# Nanobody design review: UPF0235 protein DCQ77_11960

The starting design was a nanobody (VHH) set against the betaproteobacterial UPF0235 protein DCQ77_11960, with CDR2 lying along a target strand and a neighbouring helix. Every structure and binding effect described here was computed, not measured.

Target sequence: MQFEPEQARILLYVQPGASSSEIVGLHDGALKLRVAAAAVDGKANTMVCHLIADAFALPRRCVKITVGAKSRRKTIIITPLDGEAAQKLEEMGKRYDKSS

Starting nanobody: QVQLVESGGGLVQAGGSLRLSCAASESISSFAAMGWFRQAPGPEREFVATIMISIGISYYRNSVKGRFTISRDNAKNTVYLQMNNMKPEDTAVYYCAAKRGYDGLRGRGYDYWGQGTQVTVSS

The two are predicted to dock like this:
């Protein structure tokens, strides 16, 4: 029997005030993002959700910050999670597997 | 040879909490993912949650989202399942599993399994 559709949870480290918005690697086991928004909570948080949604070809409404809205360390949830998005997340995990 | 040892199972009242642990006999960094599966009376083992060890992205069965959290502690070679607001339908034997490949992290291809720990939720 196959498993049901699911949600994904991603730990982030977010660096605001950058020149551009991008996923840049890992920071202490979390996915590191730079965002081109001031460290004002609402704007940086919106940019984070949009960057993740766009990177994984998700509707923006599917990406929500659940923990750490006022912190550089944030937790986001992606729900609902479809197979294409799940595959893109698996590819990202593989990309950052192991140190050199 | 890989050994996975579950602990933390037991009896809990509905609405209560339990925390399961899965200790690995080797560095968990060697795995692509570790996860929790459960088997209630019935024919099939079901997916509960999994975590990619490298990047910490976790996946959940819909029925446990918001109630269960999987986490990892690489220094202790341990993965945890925090189970909150438990319901009688969560009653099952819970198995820890691990795999080295990235394909199908929510399904097939888990190569290493623990012995299971019973979780019982009374109403």
């Amino acid at each position: 029997m196959q498993f049901e559709p699911e949600q994904a949870r991603i730990l982030l480290y977010v660096q605001p005030g950058a020149s551009s918005s991008e996923i840049v690697g890992l920071h202490d086991g979390a996915l590191k993002l730079r965002v081109a928004a001031a460290a004002v909570d609402g704007k940086a948080n919106t940019m984070v959700c949009h960057l993740i949604a766009d990177a994984f070809a998700l509707p923006r409404r599917c990406v929500k910050i659940t923990v750490g809205a006022k912190s550089r360390r944030k937790t986001i949830i992606i729900t609902p999670l479809d197979g294409e998005a799940a595959q893109k997340l698996e590819e990202m995990g593989k990309r950052y597997d192991k140190s050199s | 040879q890989v050994q996975l040892v579950e602990s933390g199972g037991g009896l809990v009242q509905a609405g209560g909490s339990l925390r399961l642990s899965c200790a690995a006999s080797e560095s968990i960094s060697s795995f692509a993912a570790m996860g929790w599966f459960r088997q209630a009376p019935g024919p099939e083992r079901e997916f509960v949650a999994t975590i990619m060890i490298s990047i910490g992205i976790s996946y959940y069965r819909n029925s446990v989202k918001g109630r269960f959290t999987i986490s990892r502690d690489n220094a202790k070679n341990t993965v945890y399942l925090q189970m909150n607001n438990m319901k009688p339908e969560d009653t099952a034997v819970y198995y820890c599993a691990a795999k080295r490949g990235y394909d199908g992290l929510r399904g097939r291809g888990y190569d290493y399994w623990g012995q299971g720990t019973q979780v019982t939720v009374s109403s």

Numbering is sequential along each chain and follows no antibody scheme. Binder Ser58 and Tyr60 made backbone hydrogen bonds to the target strand at Arg9 and Gln7, while binder Ile55, Ile57 and Tyr59 covered nonpolar surface nearby. From CDR3, Tyr102 rested on the target helix and Arg106 formed a salt bridge with target Glu6. Each mutant was built from and compared with the reference, the best design so far.

## 1. I55L+I57Y

Binder Ile55 sat among target Leu26, Met92, Gly93 and Tyr96, and binder Ile57 touched target Ile10 and Leu89. Predicted affinity was much lower. No reliable pose emerged, so poor steric fit was only a possible explanation.

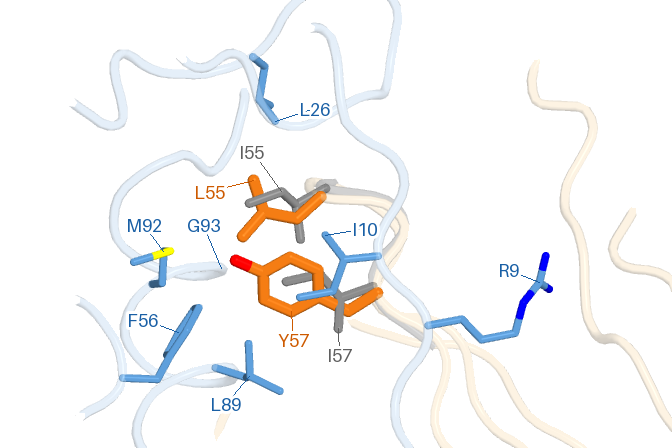
I55L+I57Y near target Ile10, Leu26, Leu89 and Met92, with old side chains gray, new ones orange and target residues blue. Each close-up shows one of several predicted models, with close polar atoms joined by dashes; some don't hold up in repeat predictions, and the text doesn't count them.

## 2. Y59H

Binder Tyr59 lay against target Ala8, Leu81 and Leu89. Histidine was predicted to weaken binding greatly. The mutant could not be placed with confidence, but a smaller, more polar ring probably suited this hydrophobic patch poorly.

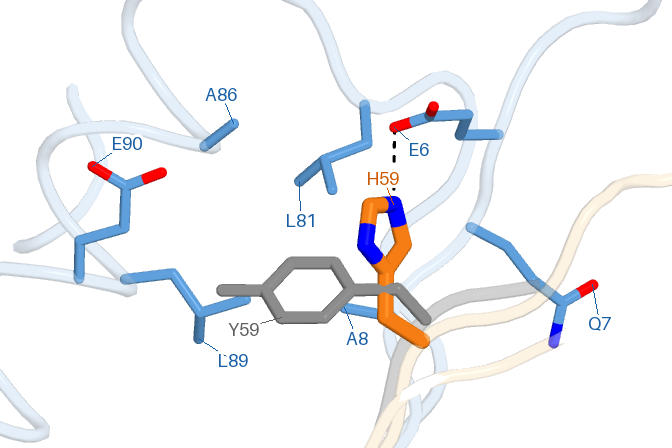
Y59H beside target Ala8, Leu81 and Leu89.

## 3. I57Y

This substitution changed only binder Ile57, the neighbour of target Ile10 and Leu89. Predicted affinity was lower, and the pose was uncertain. Tyrosine may have been too bulky for the space between strand and helix. The larger loss in mutant 1 suggested that I55L had added a cost there.

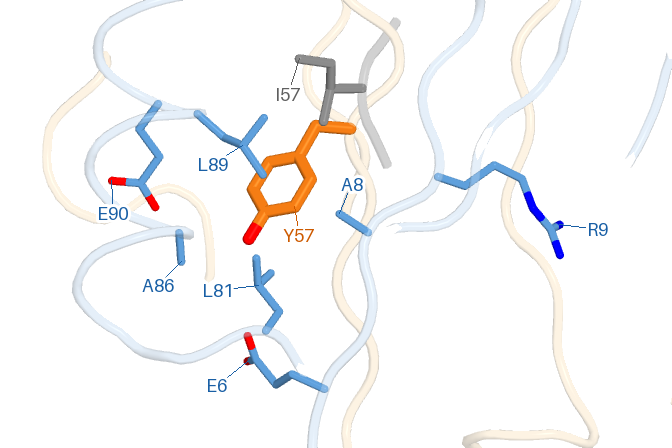
I57Y with target Ala8, Arg9 and Leu89.

## 4. S54L+I55H

Binder Ser54 hydrogen-bonded to the backbone of target Gly93 and touched Asp97, while binder Ile55 occupied the pocket by target Leu26 and Met92. The pair was predicted to weaken binding sharply and gave no dependable pose. Losing the hydroxyl or putting a polar ring in that pocket could each have contributed.

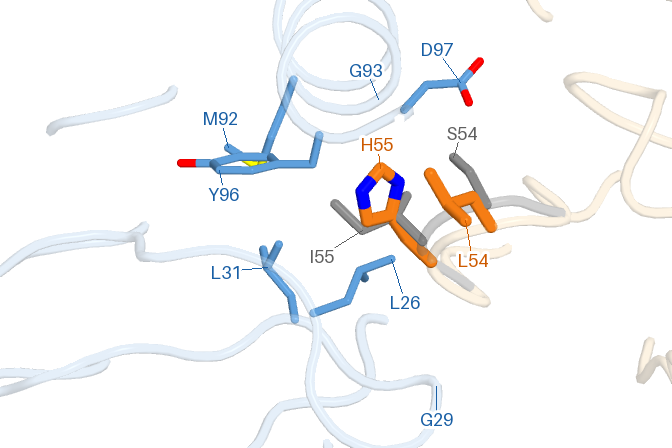
S54L+I55H among target Leu26, Met92, Gly93 and Asp97.

## 5. I57V

Binder Ile57, in contact with target Ile10 and Leu89, was shortened by one carbon. Predicted affinity was higher, and this mutant became the reference.

Valine kept both partners. Elsewhere, binder Arg106 gained contact with target Ala86, while the losses included the hydrogen bond from binder Lys65 to target Thr79. The contacts did not clearly explain the gain, though a smaller β-branched residue may have fitted more easily while still favoring an extended backbone.

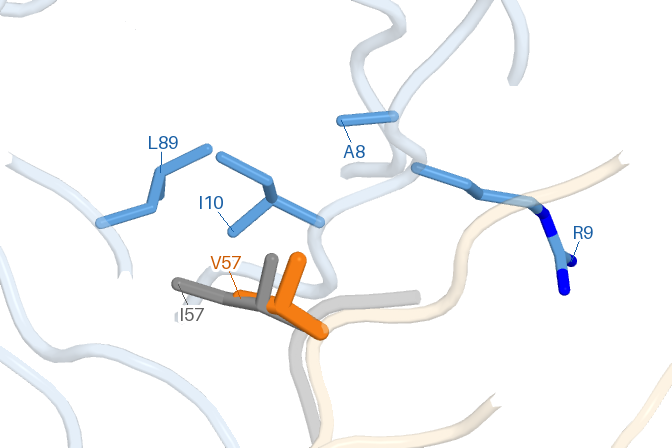
I57V next to target Ile10 and Leu89.

## 6. I55W+L105K+G107V

In the binder, Ile55 filled its nonpolar pocket, Leu105 touched target Glu90 and bonded to it through the backbone, and Gly107 grazed the target's N-terminus. Predicted affinity was far lower. No pose was trustworthy; tryptophan may have overfilled the pocket, but its effect was not isolated.

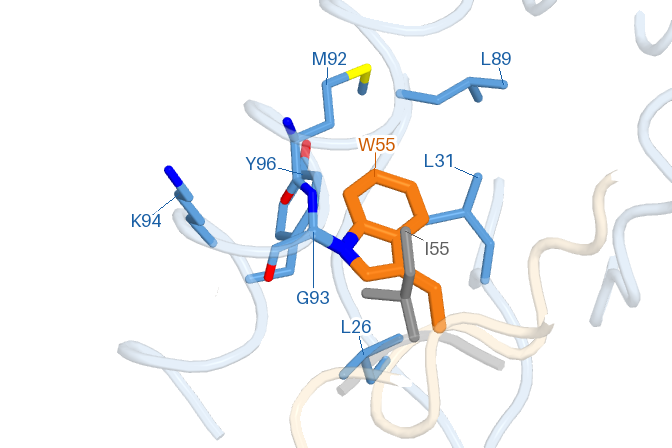
I55W among target Leu26, Met92 and Tyr96.

## 7. V57Q+S58E+Y102D

Binder Val57 touched target Ile10 and Leu89, binder Ser58 paired with target Arg9, and binder Tyr102 lay on the helix, hydrogen-bonded to target Gly93 and Asp97. These substitutions were predicted to weaken binding severely. The complex was poorly defined. Burying a polar amide or bringing a carboxylate near target Asp97 were plausible penalties.

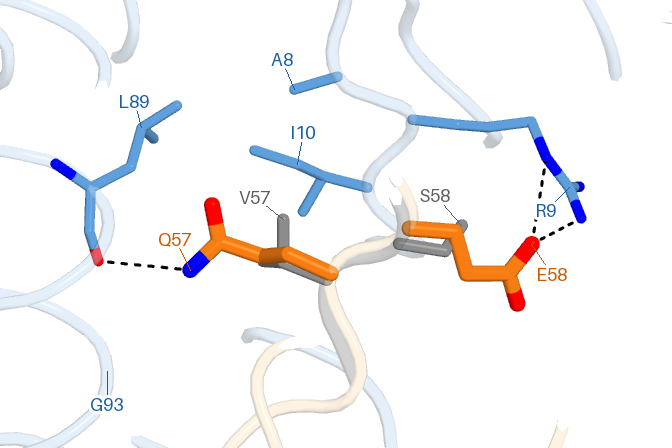
V57Q+S58E beside target Arg9, Ile10 and Leu89.

## 8. S29R+V57L+L105Y

Binder Ser29 and Leu105 made backbone hydrogen bonds to target Ser99 and Glu90 respectively, and binder Val57 met target Ile10 and Leu89. The mutant's predicted affinity was much lower.

In the binder, Leu57 kept the same partners and Tyr105 still touched target Glu90, but Arg29 only brushed target Lys98. Both backbone bonds disappeared, as did the bond from binder Tyr102 to target Gly93. These losses, or leucine's different branching, may have been responsible.

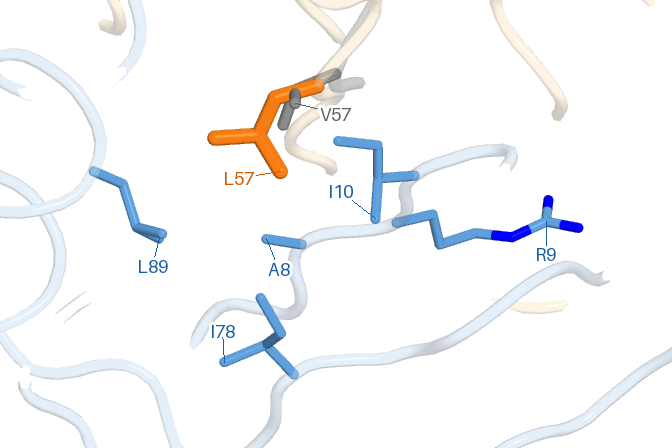
V57L with target Ile10, Ile78 and Leu89.

## 9. V57H+R108N

Binder Val57 rested on target Ile10 and Leu89, whereas binder Arg108 scarcely reached target Met1 and Gln2. The combination was predicted to weaken binding greatly. It yielded no reliable pose, although a poorly accommodated ring at position 57 would agree with mutant 3.

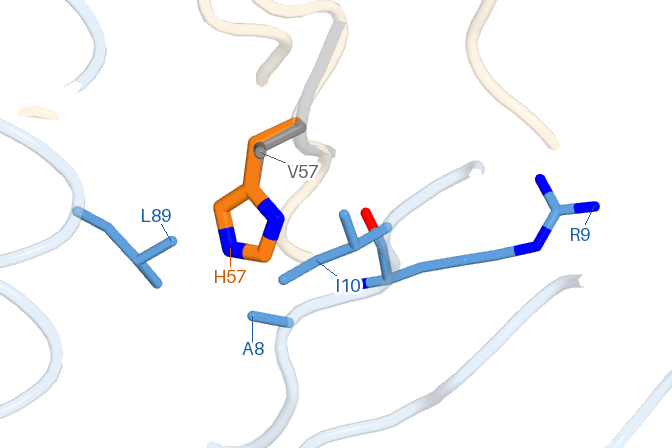
V57H laid onto the reference pose, near target Ile10 and Leu89.

## 10. M52L+S58T

Binder Met52 touched target Glu90 and Gly93, and binder Ser58 paired with the backbone of target Arg9. Predicted affinity came out far lower.

Binder Thr58 preserved that pairing, but Leu52 made only glancing contact and Tyr60 lost its backbone bond to target Gln7. Threonine's extra methyl group may have disturbed the adjoining strand pairing.

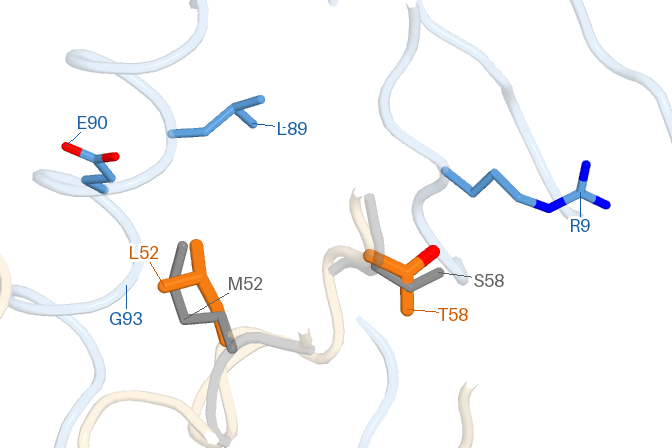
M52L+S58T near target Arg9, Leu89 and Glu90.

## 11. M52L+G56A+Y59L

Binder Met52 touched target Glu90 and Gly93, binder Gly56 grazed target Arg9, and binder Tyr59 covered target Pro5, Ala8, Leu81 and Leu89. Together the substitutions were predicted to strengthen binding, and all three joined I57V in the reference.

Binder Ala56 nestled against target Leu11 and formed backbone hydrogen bonds with Leu11 and Gly29. Binder Tyr60 and Asn62 gained backbone bonds to target Glu6. Meanwhile, binder Leu52 hardly engaged, and Leu59 retained only target Pro5 and Ala8. Extended backbone pairing probably outweighed the lost packing, though no substitution was tested alone.

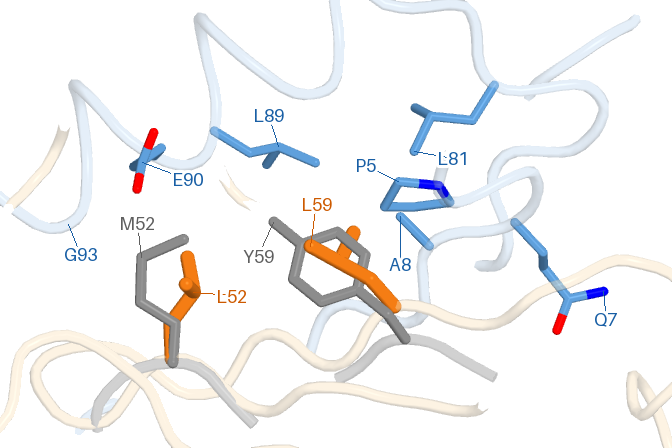
M52L+Y59L with target Pro5, Ala8, Leu89 and Glu90.

## 12. R106G

In this reference, binder Arg106 formed a salt bridge with target Glu4. Predicted affinity was essentially unchanged, and arginine was retained. Glycine merely skimmed target Phe3, which now contacted binder Leu105 in place of binder Glu46. The salt bridge apparently contributed little, as is common for exposed ion pairs.

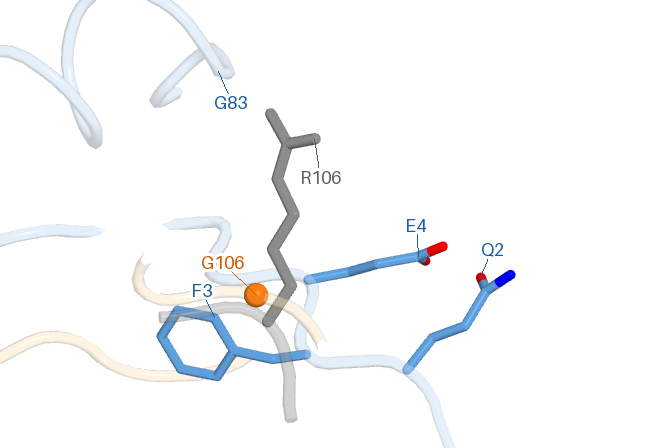
R106G near target Phe3 and Glu4.

## 13. Y102F

Binder Tyr102 lay across target Glu90, Gly93, Lys94 and Asp97, hydrogen-bonding to the last. Removing its hydroxyl was predicted to weaken binding substantially.

Phenylalanine kept most of the packing but could not make that bond, and binder Ser54 also lost its hold on target Gly93 and Asp97. The hydroxyl likely helped secure this end of the interface.

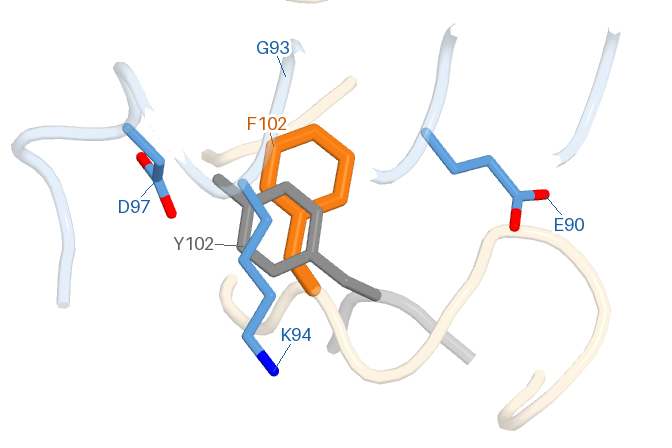
Y102F against target Gly93, Lys94 and Asp97.

## 14. L59F+L105R

Binder Leu59 touched target Pro5 and Ala8, and binder Leu105 touched target Glu90. Predicted affinity was higher, so both substitutions entered the reference.

Binder Phe59 reached target Ala8, Leu81, Ala86 and Leu89, whereas binder Arg105 found no consistent partner. Fuller coverage of the hydrophobic patch was a likely reason, although added positive charge near the target's glutamates could also have helped.

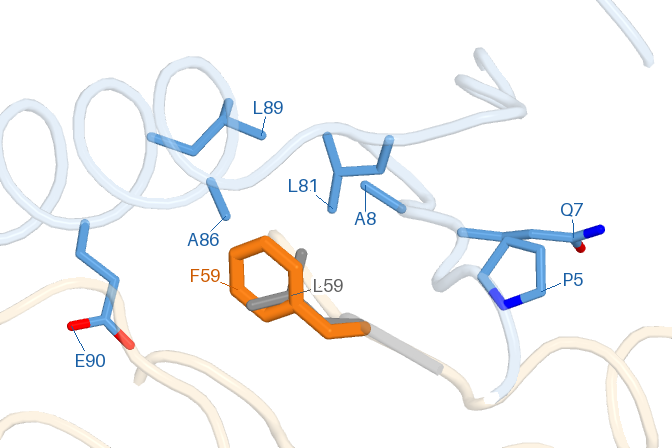
L59F among target Ala8, Leu81, Ala86 and Leu89.

## 15. I55E

Binder Ile55 still sat among target Leu26, Met92, Gly93 and Tyr96. With glutamate, predicted affinity was much lower. The pose shifted, the new residue touched only target Gly29, and binder Ser54 and Ala56 lost contacts. The cost of burying a charge probably kept glutamate out of the pocket.

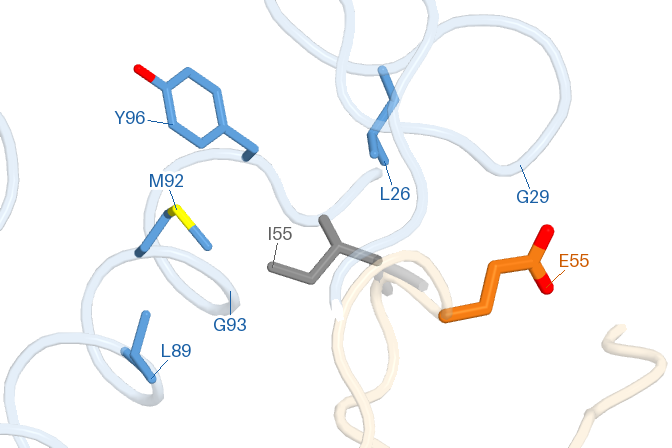
I55E near target Leu26, Gly29, Met92 and Tyr96.

## 16. S29T+I55V+G101K

In the binder, Ser29 bonded to target Ser99, Ile55 filled its pocket, and Gly101 had no regular partner. The set was predicted to weaken binding markedly.

In a shifted pose, binder Val55 touched target Leu26, Leu31 and Tyr96 but missed Met92 and Gly93. Binder Thr29 disengaged, and Lys101 met target Asp97. Valine may have underfilled the pocket, but the other substitutions could have shared the blame.

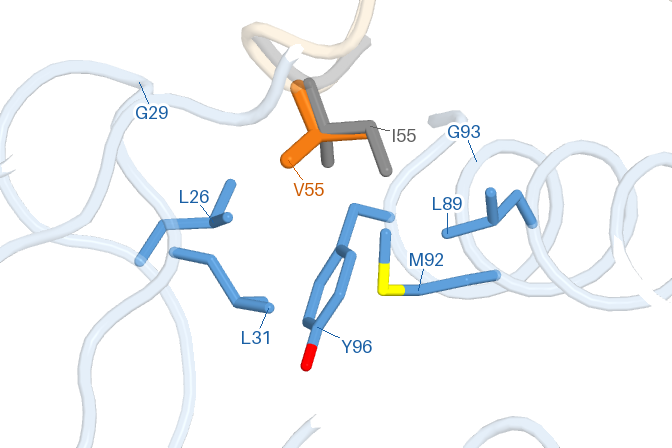
I55V with target Leu26, Leu31, Met92 and Tyr96.

## 17. F59H+D103K

Binder Phe59 covered the hydrophobic patch, while binder Asp103 made a backbone bond to target Glu90 despite their like charges. Predicted affinity was far lower.

Binder His59 kept only target Ala8 and Leu81. Binder Lys103 made no lasting contact, and Ala56 lost its backbone bonds. As in mutant 2, histidine seemed a poor match, and any relief of charge repulsion did not compensate.

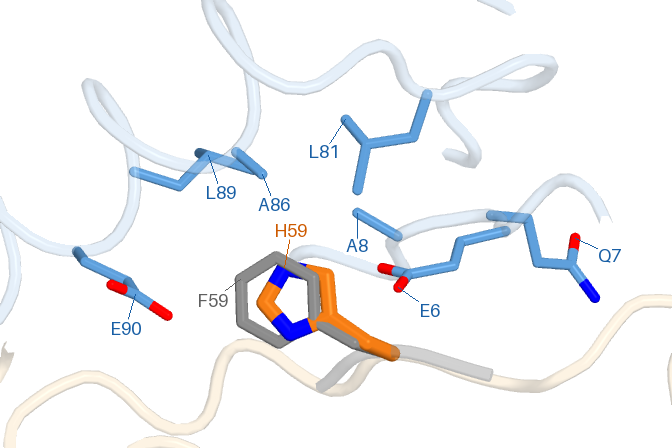
F59H beside target Ala8, Leu81, Ala86 and Leu89.

## 18. A56G+S58T+F59Y

Binder Ala56 bonded to target Leu11 and Gly29, binder Ser58 paired with target Arg9, and binder Phe59 occupied the patch around target Leu81. This mutant was predicted to weaken binding greatly.

Binder Gly56 lost alanine's bonds and packing, although Thr58 stayed paired and Tyr59 covered much of the patch. This supported a role for alanine, but S58T, also present in mutant 10, remained a suspect.

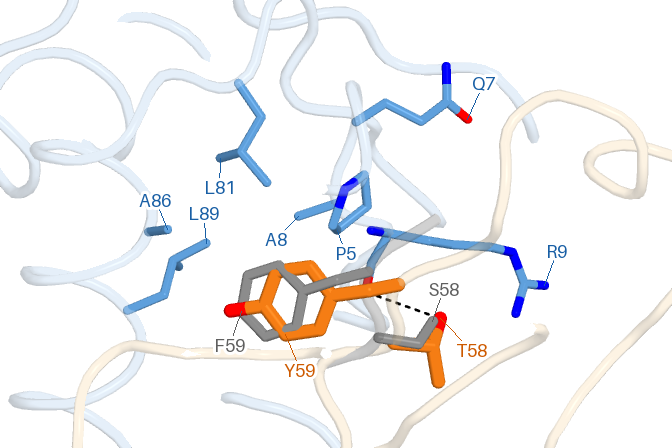
S58T+F59Y near target Ala8, Arg9, Leu81 and Leu89.

## 19. S58R

Binder Ser58 paired backbone to backbone with target Arg9. Predicted affinity was much lower with arginine. No convincing pose emerged; crowding or repulsion beside target Arg9 may have disrupted the pairing.

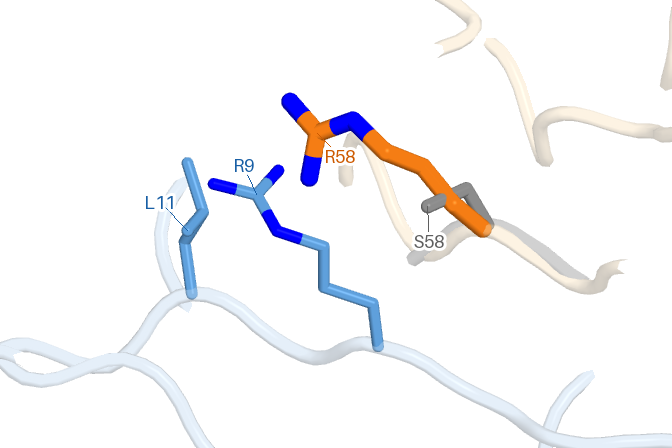
S58R laid onto the reference pose, beside target Arg9 and Leu11.

## The best design and what the target wants

Mutant 14 was the best overall. It carried M52L+G56A+I57V+Y59F+L105R relative to the start, and its predicted affinity was much higher, with a confidently modelled interface.

Final nanobody: QVQLVESGGGLVQAGGSLRLSCAASESISSFAAMGWFRQAPGPEREFVATILISIAVSFYRNSVKGRFTISRDNAKNTVYLQMNNMKPEDTAVYYCAAKRGYDGRRGRGYDYWGQGTQVTVSS

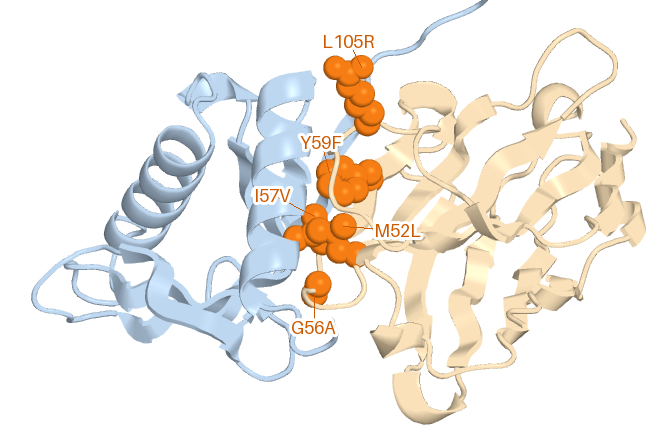
The final complex, with the target pale blue, the binder pale orange and side chains that differ from the start as orange spheres.

The predictions favored a binder that paired its backbone with the target strand and placed closely fitting nonpolar side chains alongside. Binder Ala56, Ser58 and Tyr60 supplied the pairing. The preferred packing came from isoleucine at binder position 55 against target Leu26, Met92 and Tyr96, valine at 57 against target Ile10 and Leu89, and phenylalanine at 59 over target Ala8, Leu81 and Ala86. Binder Tyr102 needed its hydroxyl, which bonded to target Asp97. Support for binder Ala56 and Phe59 came only from combined substitutions, the value of Leu52 and Arg105 was unresolved, and Arg106 appeared dispensable where tested.

The predictions disfavored negative charge at binder position 55, a bulky ring at 57, arginine at 58 and histidine at 59. Every mutant that replaced binder Ile55 or Ser58 had much lower predicted affinity, though most carried other substitutions too.